The target is a transposase.

Target sequence: MKTESSLIVRAPPGRQLDLLRGEAARIAKANDVNWCTDRAAIGTRFCFDNDKAKTSFARICDDNGVPYQDG

Starting minibinder sequence: SLYTASQALDIVYNKLDEVDEENDIIVDSRYYKFRKAFISSAKKAFEKEEKYSINDIKKAIIKGYGKASKYVKDEKLFELLLNIQ

A model of the two together, with the target as the first chain:
């Protein structure tokens, strides 16, 4: 059974948010999982097929000083 | 108003996110490929001059959609992306 793992990321729209989408695509490819983003109430939700990819993406957010929460 | 290449590109990036947000668009792998092709075309369009008008940016959007439409073809999306002042 698949459980979607997601993070809500508070990055400014535009260039920075799109760079994060690039990182999500790279991580998803490396883990052979699907990914997507959509709008959440307080940011952008990054969704992955598994927790490993989500954890890897959270590290990218930490490394870049980008606020995030589980969601 | 006239914009530098960096400012013109920011307008394009911000418009993409504005349209995605206002229309609740899910950015999956195929739409991300559309965004990448669209942005790549815009970067190339803004290499030729020092300053760009809003009409220059609209022309770049038209060309970018044409190149990116192999991934996503949506006339409503196109009209929304052209709505800049």
């Amino acid at each position: 059974m698949k459980t979607e793992s997601s993070l809500i990321v508070r990055a400014p729209p535009g260039r920075q948010l799109d760079l994060l989408r690039g990182e999500a695509a790279r991580i998803a490819k490396a883990n052979d999982v699907n990914w997507c983003t959509d709008r959440a109430a307080i940011g952008t939700r990054f969704c992955f097929d598994n927790d490993k990819a989500k954890t890897s993406f959270a590290r990218i957010c930490d490394d870049n000083g980008v606020p995030y929460q589980d969601g | 108003s006239l914009y530098t290449a960096s400012q013109a590109l920011d307008i394009v990036y911000n418009k993409l996110d504005e349209v995605d947000e206002e229309n609740d668009i899910i950015v999956d792998s195929r739409y991300y490929k559309f965004r990448k092709a669209f942005i790549s075309s815009a970067k190339k369009a803004f290499e030729k001059e020092e300053k760009y008008s809003i009409n220059d940016i609209k022309k770049a959007i038209i060309k970018g959609y044409g190149k990116a439409s192999k991934y996503v073809k949506d006339e409503k999306l196109f009209e929304l992306l052209l709505n800049i002042q």

The structures and outcomes described here are computed predictions, plausible but not verified by measurement.

In the starting binder, D17 rests against target P13, hydrogen-bonds to the G14 backbone and forms a salt bridge with R21. Binder R35 pairs with target D18, close to the like-charged R21. Which direction does binding move with D17V and R35H?

Prediction: Sharply downward, so the starting design remains the current lead. This candidate cannot be placed reliably on the target. Removing two charged partners is a likely cause, though their shares cannot be separated.

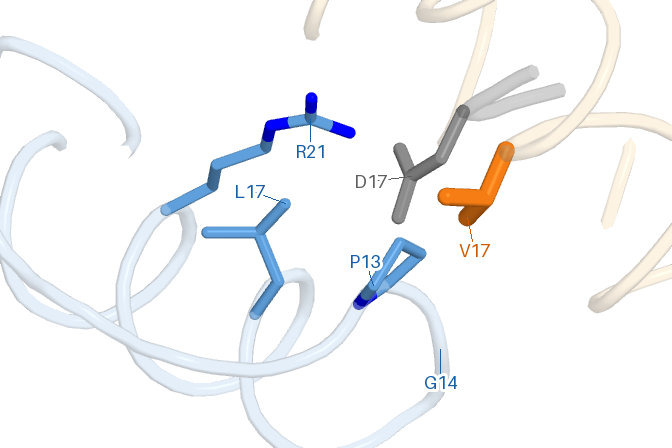
Binder mutation D17V, with the old side chain in gray, the new one in orange and target P13, G14, L17 and R21 in blue. Dashes in these pictures mark polar contacts in a single prediction; only those that persist from model to model count as bonds in the text.

Binder D10 forms a salt bridge with target R15, while D28, in the binder's loop, only grazes target W35 and C36. In what direction, if any, would D10Q and D28L move binding?

Prediction: Far downward, with no dependable bound structure. Glutamine cannot supply the charge that complements R15, and leucine may suit the loop less well than aspartate.

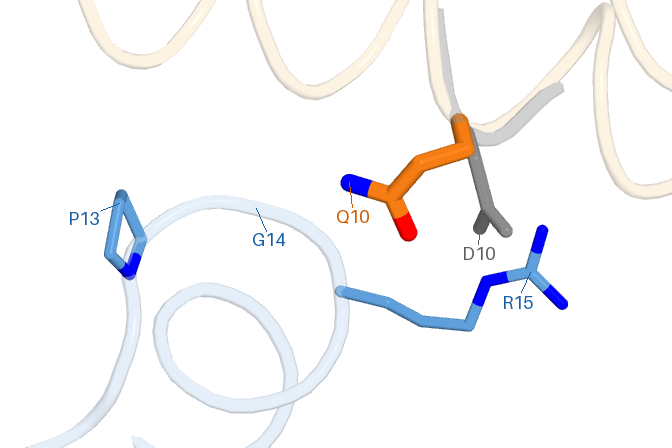
D10Q overlaid on the current lead's pose, near target P13, G14 and R15.

On the binder's first helix, Y13 lies against target G14, R15 and D18, and D17 meets target P13, G14 and R21. Are Y13E and D17L worth making?

Prediction: Probably not; binding is expected to fall steeply. No clear binding arrangement emerges, perhaps because an aromatic surface and a backbone hydrogen bond are removed together.

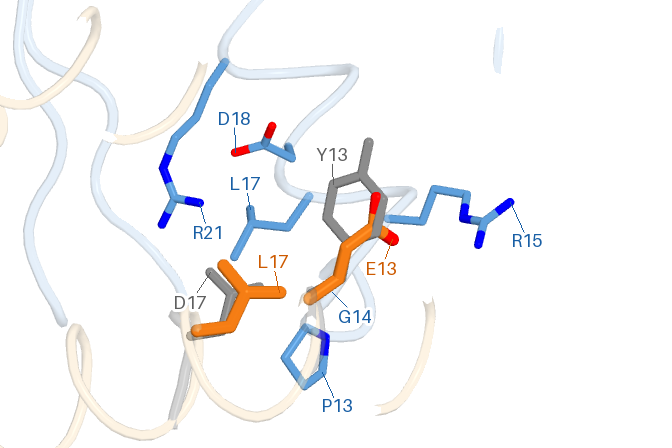
Y13E and D17L overlaid on the current lead's pose, near target P13, G14, R15, D18 and R21.

Binder L9, earlier in the same helix, leans on target R15. What does L9N do to the binder's affinity?

Prediction: It raises the modelled affinity, and this candidate becomes the current lead. N9 only brushes R15, but binder Y13 gains a hydrogen bond to target D18, and binder Y32 gains one to that residue's backbone. Meanwhile, binder S6 and S29 lose their hydrogen bonds to target R15 and W35, and binder D17 loses its salt bridge to target R21. The benefit may come from the interface settling differently around the tyrosines.

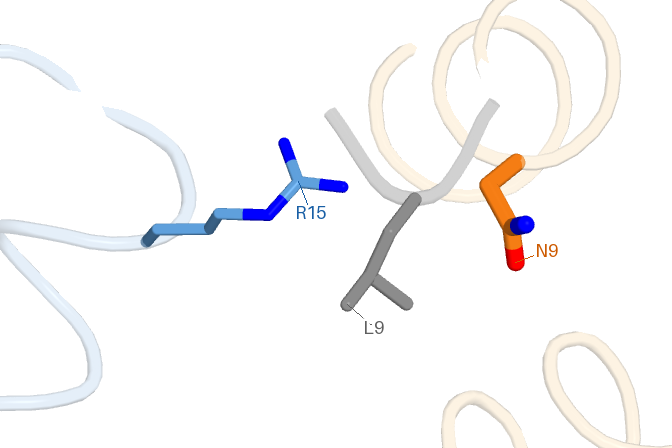
L9N beside target R15.

S29, on the binder's second helix, now sits against target W35. Would a colleague be justified in expecting S29F to bind more poorly than the current lead?

Prediction: Yes, computed binding is much weaker, and the binder's placement becomes uncertain. Aromatic rings can stack with tryptophan, but this position may lack room for one.

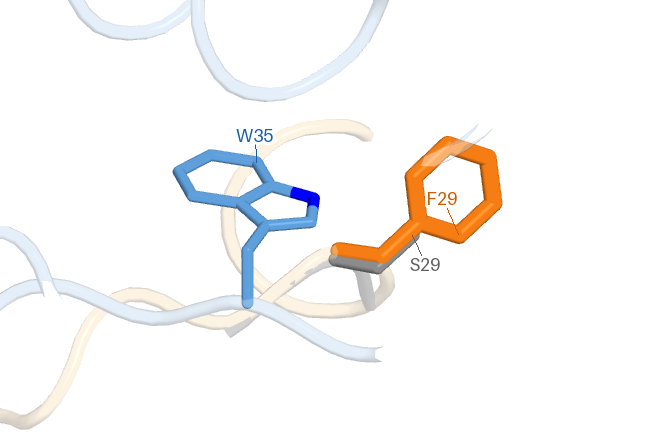
S29F beside target W35.

Binder D10 pairs with target R15, while Y13 covers target G14, R15 and D18 and hydrogen-bonds to the last of these. What verdict would you give D10Y with Y13E?

Prediction: Strongly unfavourable; expected binding drops and no convincing complex forms. A tyrosine at position 10 apparently cannot make up for the combined loss of the salt bridge and the ring at position 13.

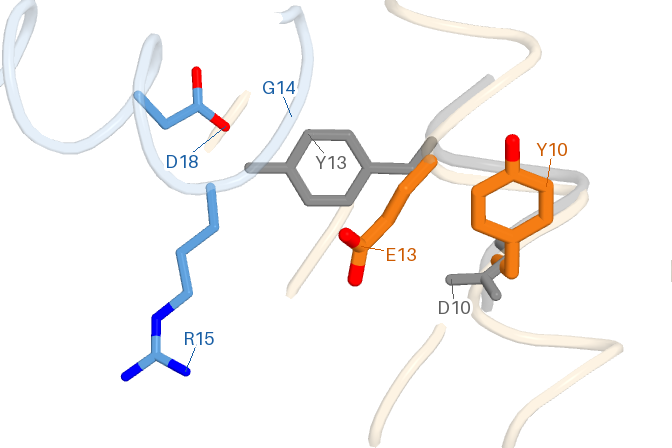
D10Y and Y13E with target G14, R15 and D18.

In the current lead, binder D17 hydrogen-bonds to the backbone of target G14. Which direction does binding move with D17Q alone?

Prediction: Steeply downward, with no well-defined fit. This single mutation shows that the aspartate matters even without its earlier salt bridge. A short, charged side chain probably meets the backbone of this target loop better than a longer, neutral one.

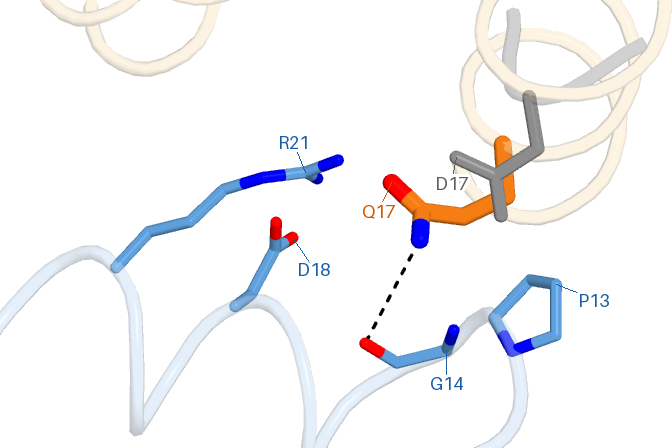
D17Q among target P13, G14, D18 and R21.

V27, in the binder's loop, touches target R21 and makes a backbone-to-backbone hydrogen bond with T37 on a target strand. Binder D17 holds target G14. In what direction, if any, would D17T and V27R move binding?

Prediction: Downward by a wide margin, leaving the contacts unresolved. Losing the aspartate could be enough, and the new arginine may also be repelled by target R21.

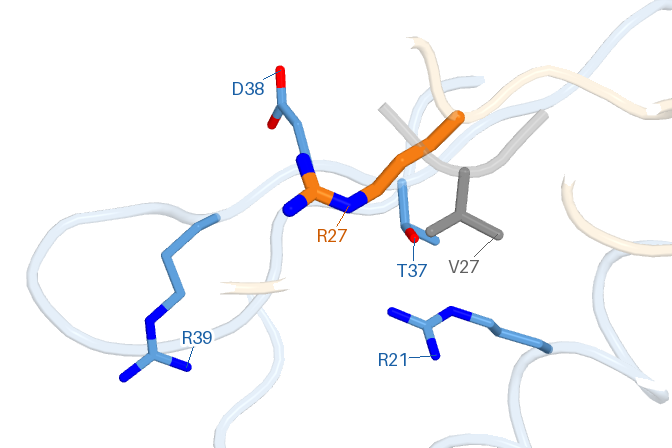
V27R overlaid on the current lead's pose, near target R21, T37, D38 and R39.

Binder E21 forms a salt bridge with target R39. Binder Y32 nestles against target R21, G22 and W35 and hydrogen-bonds to the backbones of D18 and G22. Is it worth trying E21I with Y32Q?

Prediction: Probably not; a large loss of binding is expected, and the candidate finds no reliable seat. Isoleucine cannot pair with arginine, and glutamine is unlikely to fill the space of a tyrosine ring. Either could explain the result.

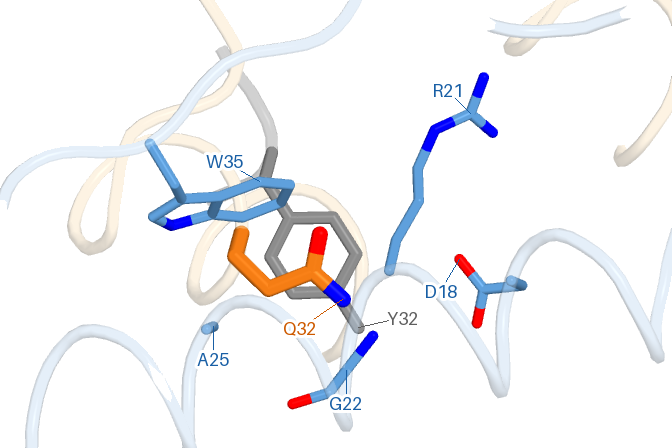
Y32Q among target D18, R21, G22, A25 and W35.

I25, in the binder's loop, makes only glancing contact with target T37 and D38, and binder S29 rests on target W35. What do I25R and S29E do to affinity?

Prediction: They raise the computed affinity, and both join L9N in the current lead. R25 stays at the fringe of T37 and D38, while E29 both lies against W35 and hydrogen-bonds to it. Glutamate can accept a bond from the tryptophan ring's NH, which is a plausible source of the gain, although R25 may also contribute.

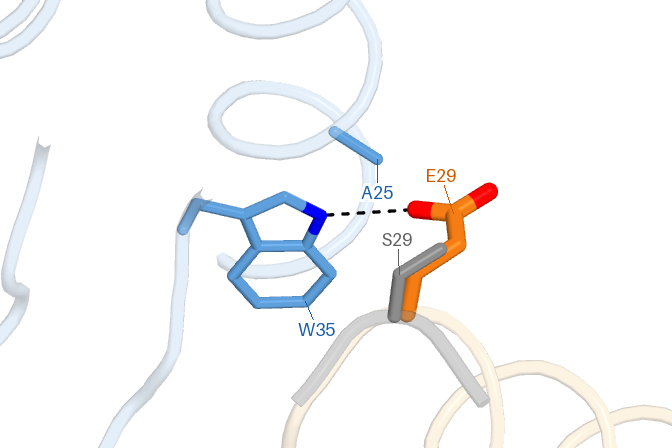
S29E beside target A25 and W35.

Binder Y13 now lies over target G14 and R15 and hydrogen-bonds to D18, while binder D17 still holds the G14 backbone. Would a colleague be justified in expecting Y13D with D17L to bind more poorly than the current lead?

Prediction: Yes, modelled binding is far weaker, with no trustworthy placement. Leucine's side chain cannot hydrogen-bond, and aspartate at position 13 would trade a broad ring for a negative charge near target D18.

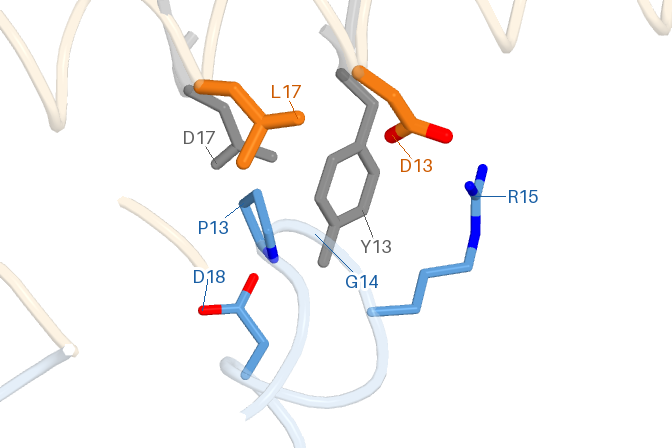
Y13D and D17L overlaid on the current lead's pose, near target P13, G14, R15 and D18.

Binder E29 touches target W35 and shares a hydrogen bond with it. What verdict would you give E29D?

Prediction: Very unfavourable; expected binding falls and the complex is no longer well defined. Aspartate keeps the charge but is one carbon shorter, so charge alone seems insufficient. Since the small serine is tolerated in earlier leads, the trouble may be a poorly positioned carboxylate more than size itself.

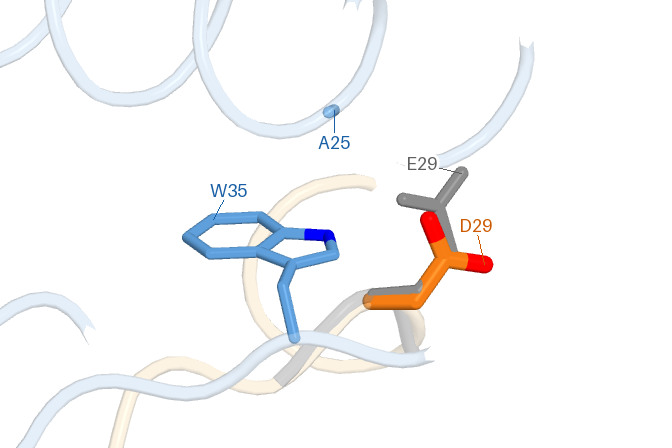
E29D beside target A25 and W35.

Binder Y13 contacts target G14, R15 and D18, whereas binder D28 just skims target W35 and C36. Which direction does binding move with Y13S and D28Y?

Prediction: A long way downward, and the new contacts cannot be read with confidence. Serine is probably too small to replace the ring at position 13, and a bulky tyrosine may also disturb the binder's loop.

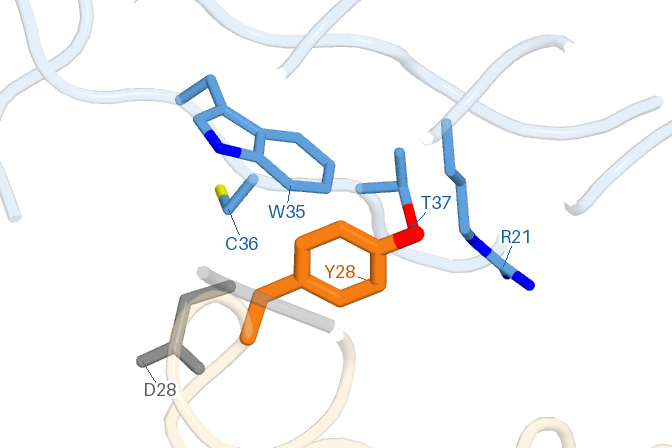
D28Y overlaid on the current lead's pose, near target R21, W35, C36 and T37.

Binder D17 bonds to the target's G14 backbone, and binder R35 forms a salt bridge with target D18 near R21. In what direction, if any, would D17E and R35V move binding?

Prediction: Strongly downward, without a settled binding mode. Glutamate may be too long for the backbone contact. Valine would relieve any repulsion from R21, but it also gives up the salt bridge.

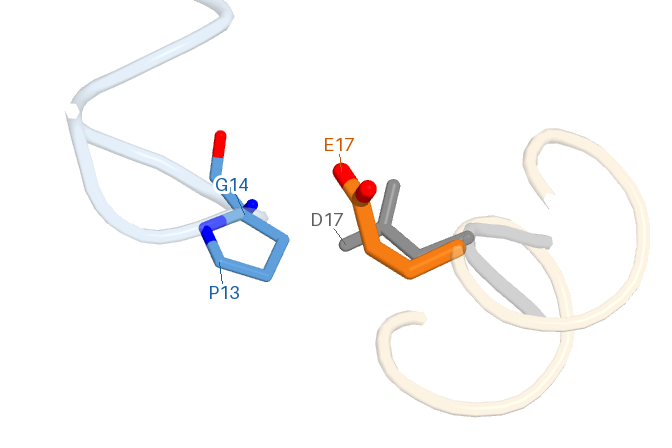
D17E overlaid on the current lead's pose, near target P13 and G14.

The current lead still has E29 hydrogen-bonded to target W35. Is E29F worth a try?

Prediction: Probably not; binding is expected to weaken greatly, and no clear fit is found. The result echoes S29F and suggests that a large nonpolar ring suits this spot poorly, despite the neighbouring tryptophan.

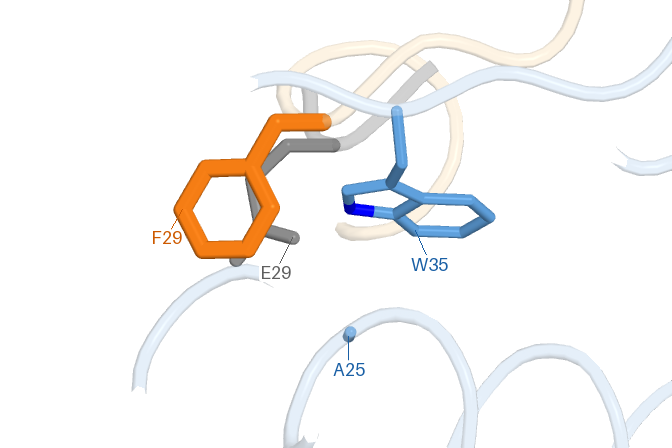
E29F beside target A25 and W35.

Binder V27 rests against target R21 and pairs its backbone with T37. I39, on the binder's second helix, lightly brushes target D18. What do V27D and I39R do to affinity?

Prediction: They lower the modelled affinity greatly, leaving the bound arrangement in doubt. Each offers an opposite charge to a nearby target residue, yet that is not enough. Valine's nonpolar contact may help hold the loop against the strand, or the new arginine may crowd binder R35.

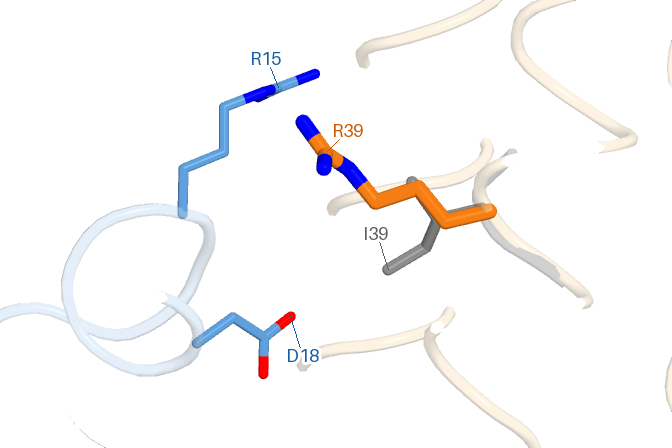
I39R overlaid on the current lead's pose, near target R15 and D18.

Binder S6 and N9, on the first helix, make no lasting contact with the target in the current lead. Would a colleague be justified in expecting S6Q with N9L to bind more poorly?

Prediction: No, computed binding is stronger, and this candidate becomes the current lead. Neither Q6 nor L9 touches the target consistently, so the contacts do not explain the gain. Both residues generally favour helices, but L9N is an improvement in the starting design, so any benefit from restoring leucine would have to depend on the other mutations.

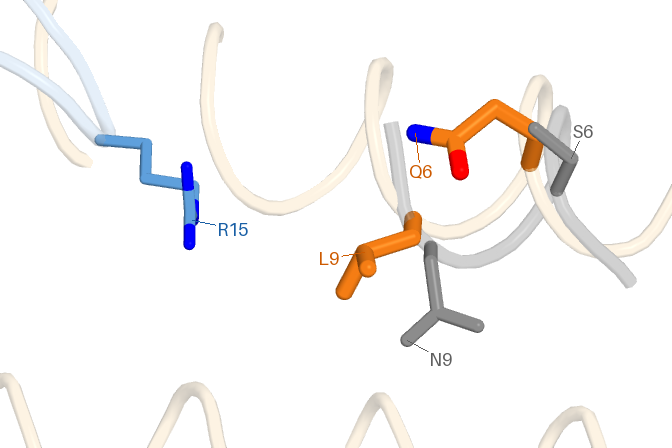
S6Q and N9L with target R15.

This last candidate is the best overall and is predicted to bind far better than the start. It carries S6Q, I25R and S29E, with position 9 back to leucine.

Final sequence: SLYTAQQALDIVYNKLDEVDEENDRIVDERYYKFRKAFISSAKKAFEKEEKYSINDIKKAIIKGYGKASKYVKDEKLFELLLNIQ

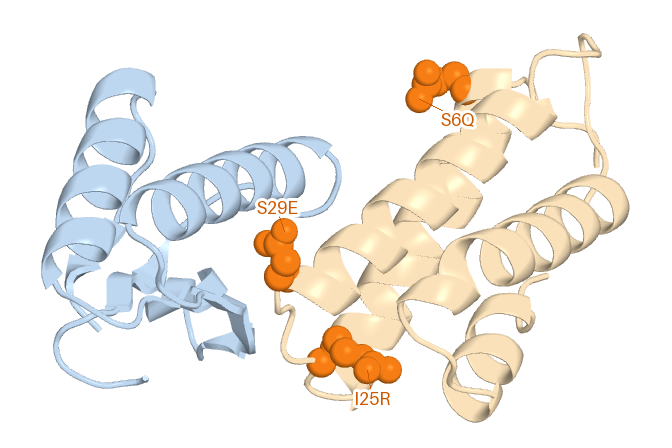
The final complex, with the target in pale blue, the binder in pale orange and the side chains changed by S6Q, I25R and S29E as orange spheres.

On the binder's first helix, the predictions favour aspartate at position 17 to meet the target's G14 backbone, tyrosine at 13 to cover target G14 and R15 and bond to D18, and glutamate at 21 to pair with target R39. In the binder's loop, nonpolar I26 and V27 rest against target C36 and R21 respectively, and the V27 backbone bonds to target T37.

On the second helix, they favour glutamate at 29 to hydrogen-bond with target W35, tyrosine at 32 to fit between W35 and the target helix bearing D18, R21 and G22, and arginine at 35 to pair with target D18. Among these interface positions, the evidence is firmest for 17 and 29, where single mutations isolate the effect. The others rest on modelled contacts and paired mutations, and I26 on contacts alone.

The predictions argue against replacing binder D17, putting phenylalanine or aspartate at 29, trading either interface tyrosine for a smaller polar residue, or placing a charge at 27. This target appears to favour side chains of a particular length and shape, and a matching charge alone is not enough.